User: The target is a STAS/SEC14 domain-containing protein from Moorena.

Target sequence: MENLKVEAQLSYDQLLRAVEQLSLSELEKVGAYIISLQAQRKAPSLSSDQARLLITINQGVPADIQNRYDELIQKRKMETLTAEQYKELLALSDQVETIEAKRVEAMAELARLRQISLSTLMADLDIHLPGNV

Starting minibinder: GTSFRRLAYIAILDFLENGIEDREAAVAAARRILREFPDDFPPDPEDFERKVDRLAAVGLRVRKLLQ

The two are predicted to dock like this:
Amino acid sequence: MENLKVEAQLSYDQLLRAVEQLSLSELEKVGAYIISLQAQRKAPSLSSDQARLLITINQGVPADIQNRYDELIQKRKMETLTAEQYKELLALSDQVETIEAKRVEAMAELARLRQISLSTLMADLDIHLPGNV
Amino acid sequence: GTSFRRLAYIAILDFLENGIEDREAAVAAARRILREFPDDFPPDPEDFERKVDRLAAVGLRVRKLLQ
């Protein structure tokens, strides 16, 4: 009888301990849901479009794509990349750059919808501008 | 190396500060920016030009959104 526990009565500490037991995939899903819920509560009239933009901004490059890309970048640095792996790296670069472009565009669109500057939005989301000359 | 997201931020700020509004100026600025950040990626002319075009397009699109 696994579900005799009271589903509606969790302390904050019990919730945190349960979250710690989630797989990476489950954590990613819960994180996306939390972001959407926060957006709805902070601006009750906030459209689902703004919640979707936040998910895009925070989700990023899928872990398997990022890991393979990073691996091939290391092989290139060590000059052990084969010709076939070089072609693979070019394809992964295109995928990563496309995803990152969509994230930047989503940030800009969210800033426009919130009627704030892109710089202010980046600060609100704790996104740091890269160093500049 | 420098991520494309960081390069896009740099381009957006550059396009706003310098009033870059047309494609040719955006491509020239994007090429200049990419050359300042020689990443770990070997120079493949086709890949370099794809990055230039993508960076220019993102910079112009975002500039229009923020106008």

Advisor: All structures and binding effects here are computed by a model, not measured.

User: The first candidate changes the binder's D to E at position 40 and K to L at position 51. D40 has no steady contact, while K51 forms a salt bridge with the target's E97. What happens?

Advisor: It ranks worse than the start, which stays. The model cannot place it confidently. Leucine cannot pair with E97's charge, which may contribute.

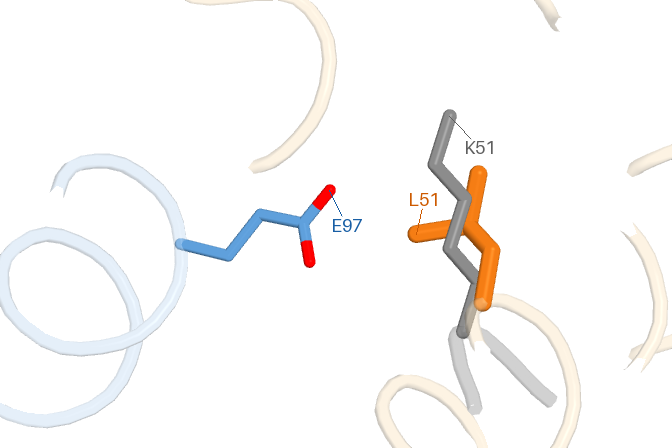
K to L at position 51 near E97, with the old side chain gray, the new one orange and target residues blue. Only one of the repeated predictions is pictured each time, with dashes for its possible hydrogen bonds; the text counts only contacts that most of the models share.

User: What about L to I at position 13 and V to L at position 62? L13 makes no regular contact, and V62 rests against the target's E105 and A108.

Advisor: The modelled interaction gets weaker, with no reliable pose, so both edits are dropped. Position 62 may lack room for a longer side chain.

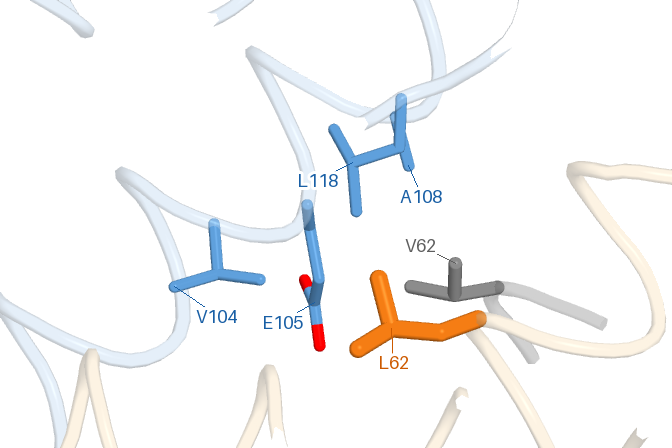
V to L at position 62, with the target's V104, E105, A108 and L118.

User: Next are F to Y at position 41, which has no lasting contact, and L to I at position 65, which grazes the target's E105, A108, E109 and R112.

Advisor: This ranks better and becomes the best design so far. I65 packs against A108, E109 and R112, and the binder's V62 gains the target's V104. Y41 still lacks steady contact, so isoleucine's branching near the backbone is the likelier cause, though neither edit is tested alone.

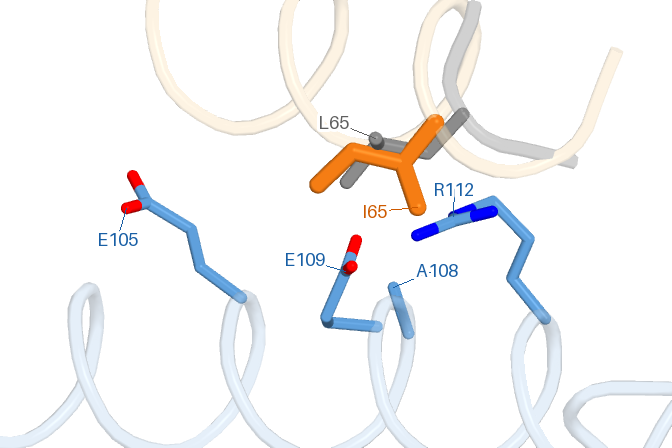
L to I at position 65, with the target's E105, A108, E109 and R112.

User: Now try V to Y at position 62 and I to M at position 65. V62 touches the target's V104, E105 and A108, and I65 its A108, E109 and R112.

Advisor: It scores far below the best design so far and has no dependable pose. Longer side chains may hold the binder's third helix away from the target.

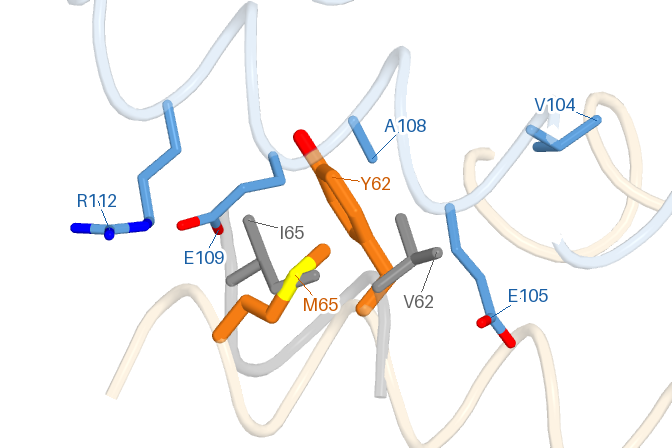
V to Y at position 62 and I to M at position 65, near the target's V104, A108 and E109.

User: And R to L at position 6 with L to G at position 66? R6 lies against the target's L129 and P130, and L66 against its A108.

Advisor: The modelled interface deteriorates. L6 keeps only L129, G66 holds no contact, and the binder's V62 loses the target's V104 and E105. Glycine removes a nonpolar side chain and may loosen the helix end.

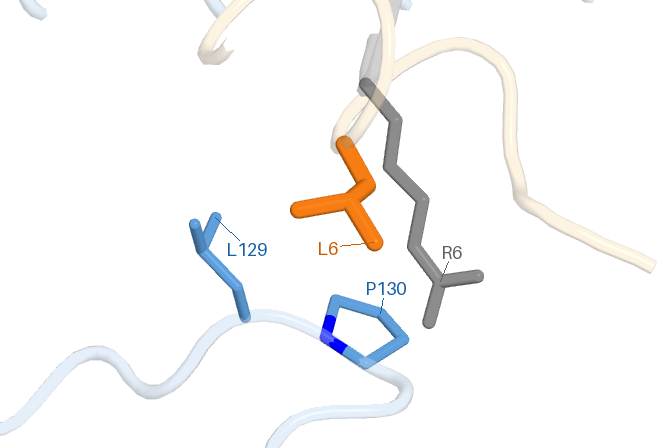
R to L at position 6, with the target's L129 and P130.

User: Consider Y to I at position 9 and R to N at position 54. Y9 contacts the target's L118, M122 and L129, and R54 forms salt bridges with its D94 and E97.

Advisor: The pair is predicted to strengthen binding and is carried forward. I9 trades L118 for V104, and N54 hydrogen-bonds to D94 and E97. The binder's D44 gains a hydrogen bond to the target's Y86, and its R50 a salt bridge to D94, while K51 loses its bridge. Smaller side chains may let the helices settle better.

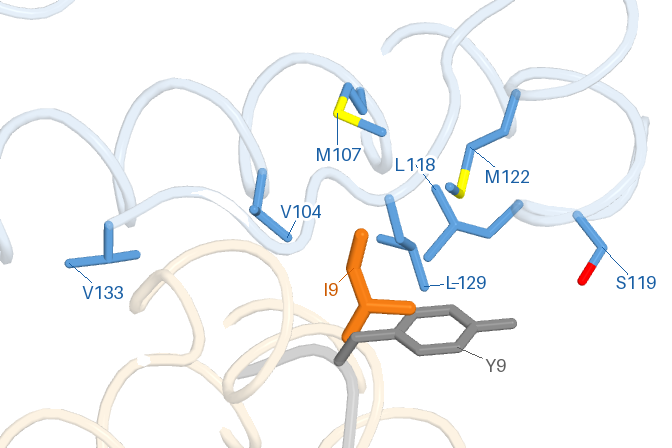
Y to I at position 9, among the target's V104, L118, M122 and L129.

User: How about D to E at position 47 and K to L at position 51? D47 pairs with the target's R76 and touches its L90, while K51 leans on its E97.

Advisor: That ranks worse. E47 keeps L90 but loses the salt bridge, and L51 hardly reaches E97. The binder's R50 and N54 also release the target's D94, so a thinner polar network may be responsible.

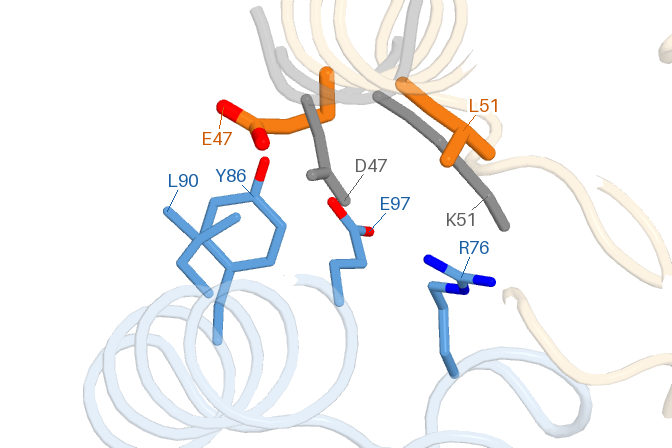
D to E at position 47 and K to L at position 51, near the target's R76, L90 and E97.

User: Take K to P at position 51 and L to V at position 66. K51 contacts the target's E97, and L66 its A108 and L118.

Advisor: The modelled interaction gets much weaker, despite new contacts elsewhere. P51 only brushes E97, and V66 loses L118. Proline probably distorts the helix, and valine may be too short.

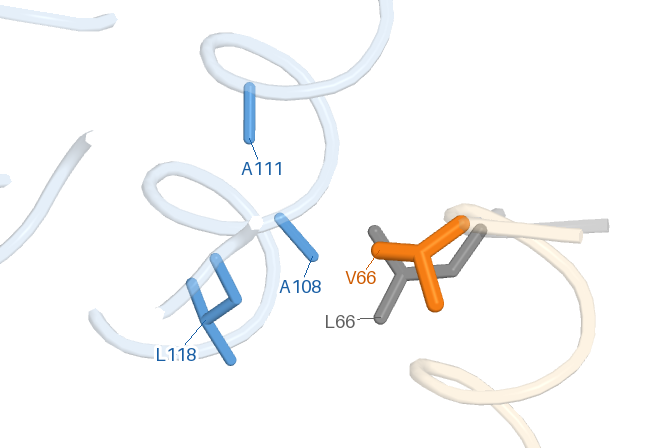
L to V at position 66, with the target's A108, A111 and L118.

User: What of F to W at position 4 and I to Y at position 65? F4 sits against the target's E97 and E100, and I65 against its E105, A108 and E109.

Advisor: This ranks far worse, and its placement is uncertain. Either larger ring could crowd the target's helix.

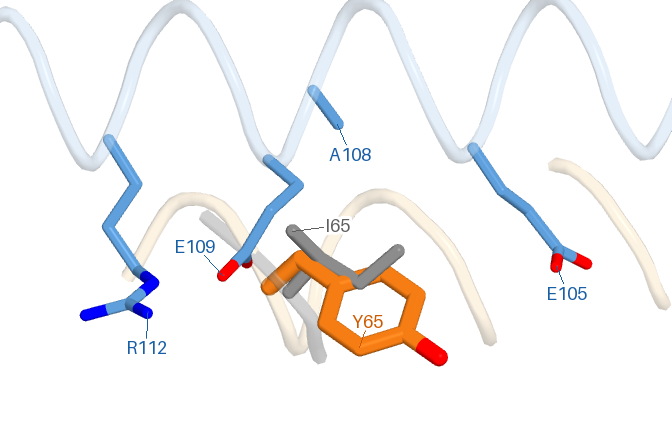
I to Y at position 65, near the target's E105, A108, E109 and R112.

User: Then D to T at position 44 and V to I at position 58? D44 hydrogen-bonds to the target's Y86, and V58 covers its A101.

Advisor: It scores below the best design so far. T44 touches Y86 without the hydrogen bond. I58 keeps A101, but the binder's R5 and I9 lose the target's V104 as I12 gains it. The lost bond or a shift from added bulk could explain the drop.

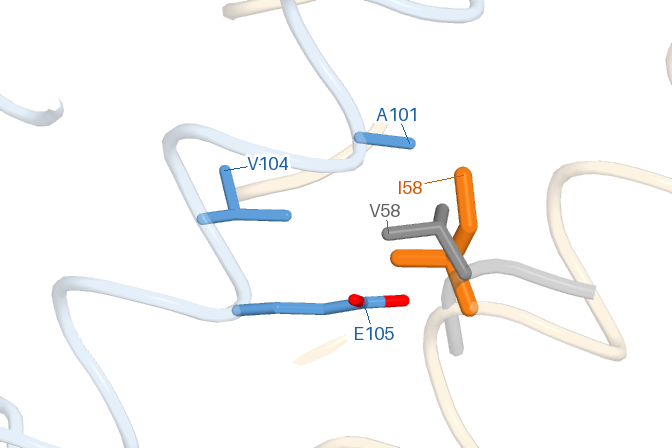
V to I at position 58, with the target's A101, V104 and E105.

User: Next come I to L at position 12 and N to T at position 54. I12 skims the target's V104 and L118, and N54 hydrogen-bonds to its D94 and E97.

Advisor: The modelled interface deteriorates sharply. L12 packs on V104 and L118, but the binder's R5 and I9 lose V104, and T54 makes neither hydrogen bond. The extra packing apparently cannot offset those losses.

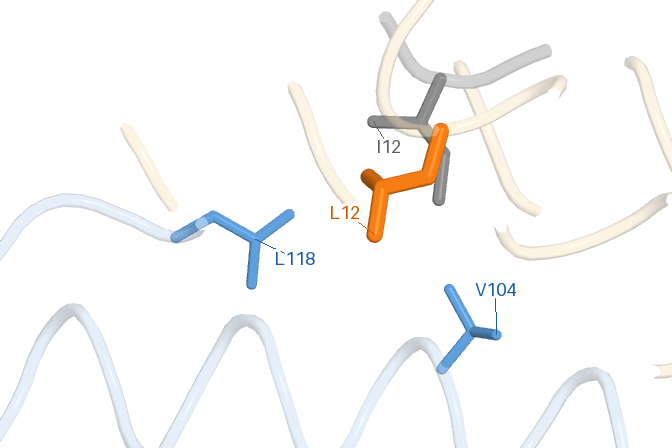
I to L at position 12, with the target's V104 and L118.

User: Try F to L at position 4 and R to N at position 5. F4 touches the target's E97 and E100. R5 contacts its V104 and pairs with its E100, close to its positive R103.

Advisor: These edits are predicted to weaken binding. L4 retains only E97, and N5 only E100, without the salt bridge. Shorter side chains probably cover too little surface here.

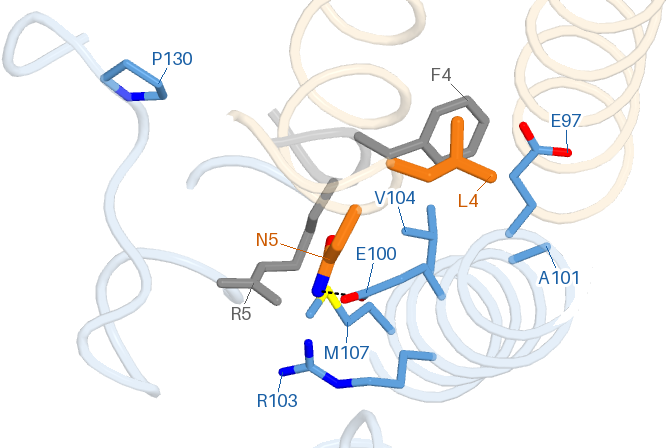
F to L at position 4 and R to N at position 5, near the target's E97, E100 and V104.

User: And K to Q at position 51 with L to K at position 66? K51 rests on the target's E97, and L66 on its A108 and L118.

Advisor: The candidate ranks far worse, with no trustworthy pose. A charge beside that nonpolar patch is a plausible cause, though Q51 may contribute.

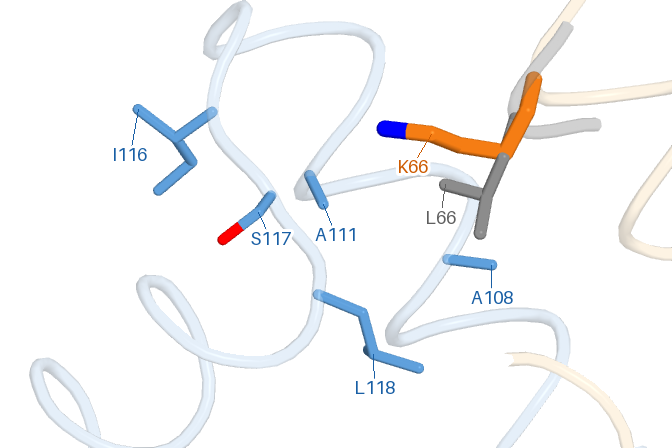
L to K at position 66, near the target's A108, A111 and L118.

User: What about I to L at position 65 and L to E at position 66? I65 meets the target's E105, A108 and E109, and L66 its A108 and L118.

Advisor: It scores far below the best design so far. L65 makes only glancing contact, and E66 nothing steady. The patch seems unsuited to either charge, though undoing the earlier edit at 65 may also hurt.

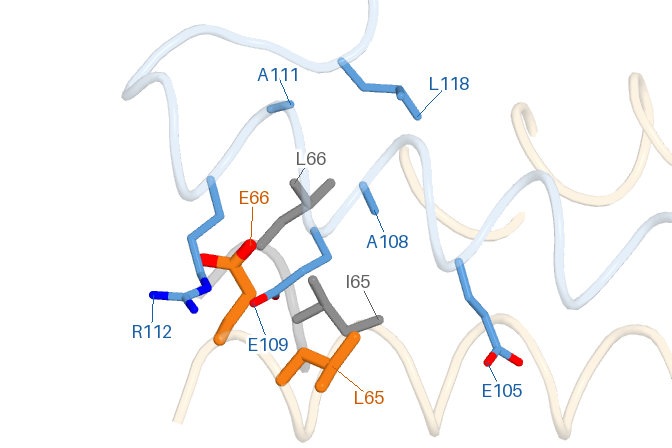
I to L at position 65 and L to E at position 66, near the target's A108, E109 and L118.

User: Now R to K at position 5 and R to L at position 61. R5 touches the target's V104 and bridges to its E100, while R61 bridges to its E105.

Advisor: The modelled interaction weakens greatly. K5 keeps the packing and makes a backbone hydrogen bond with E100, but L61 scarcely touches E105. Both salt bridges vanish, which probably matters.

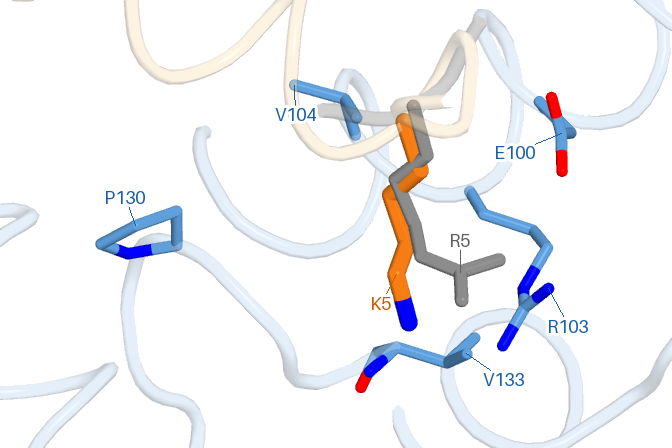
R to K at position 5, with the target's E100, R103 and V104.

User: How do R to H at position 50 and I to L at position 65 fare? R50 touches the target's S93 and pairs with its D94 and E97. I65 contacts its E105, A108 and E109.

Advisor: They rank far worse. H50 offers just a hydrogen bond to D94, and L65 keeps only E105. Lost charge pairing and looser packing could both contribute.

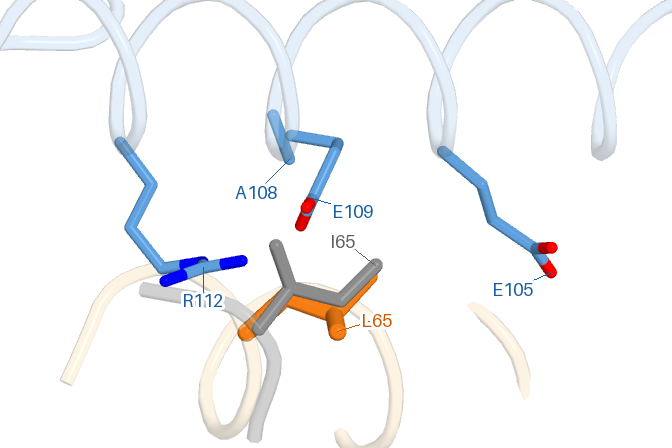
I to L at position 65, with the target's E105, A108, E109 and R112.

User: Consider R to N at position 5 and I to Y at position 9. R5 engages the target's E100 and V104, and I9 its V104, M122 and L129.

Advisor: The modelled interface deteriorates. N5 touches only E100, with no salt bridge, and Y9 swaps V104 for L118. Neither now covers V104, a possible reason.

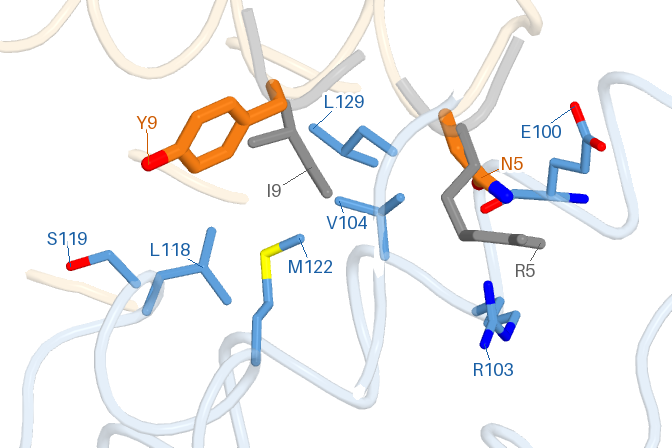
R to N at position 5 and I to Y at position 9, near the target's E100, V104, M122 and L129.

User: What about R to F at position 5 and D to E at position 47? R5 engages the target's E100 and V104 near its R103. D47 pairs with its R76 and touches its L90.

Advisor: This scores above the best design so far and replaces it. F5 spreads across E100, R103, V104, M107 and I127, with a backbone hydrogen bond to E100. E47 keeps only L90. The ring probably drives the gain, adding nonpolar contact and removing repulsion from R103, but it is not tested alone.

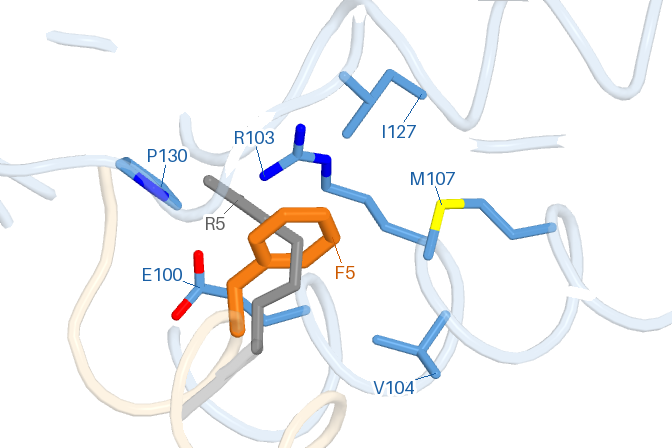
R to F at position 5, among the target's E100, R103, V104, M107 and I127.

User: And G to S at position 1 with R to Y at position 6? G1 has no stable contact, and R6 touches the target's L129.

Advisor: The modelled interaction gets stronger, and both edits stay. S1 remains unengaged, while Y6 lies against L129 and P130. Rings often pack well on proline, so tyrosine is the likelier contributor.

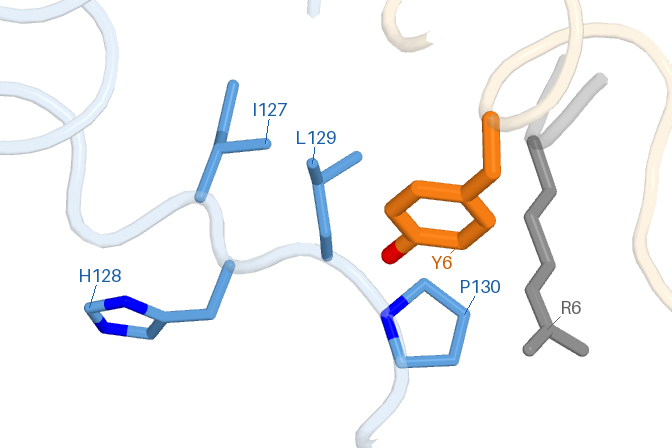
R to Y at position 6, with the target's I127, H128, L129 and P130.

User: Which design is best overall, and what does this target want?

Advisor: That last candidate is best, ranking far better than the start, with a confidently predicted interface.

Final sequence: STSFFYLAIIAILDFLENGIEDREAAVAAARRILREFPDDYPPDPEEFERKVDNLAAVGLRVRKILQ

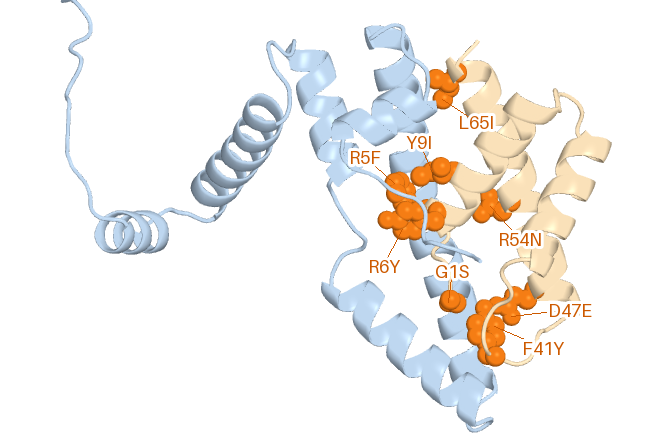
The final complex, with the target pale blue, the binder pale orange and side chains that differ from the start as orange spheres.

Because the edits come in pairs, each position's preference is an inference. On the binder's first helix, the predictions favor aromatic rings at 4, 5 and 6 and isoleucine at 9, covering the target from E97 and V104 to M122, L129 and P130. On the third helix, they favor compact V58, V62 and I65 along the target's A101 to E109, with L66 reaching its A108 and L118.

Polar contacts complete the modelled interface: the binder's D44, E47, N54 and R61 meet the target's Y86, R76, E97 and E105, respectively. The predictions favor keeping these, along with R50 and K51, and avoiding bulkier side chains at 58, 62 and 65, leucine at 65, a charged or shortened residue at 66, and proline within the helix.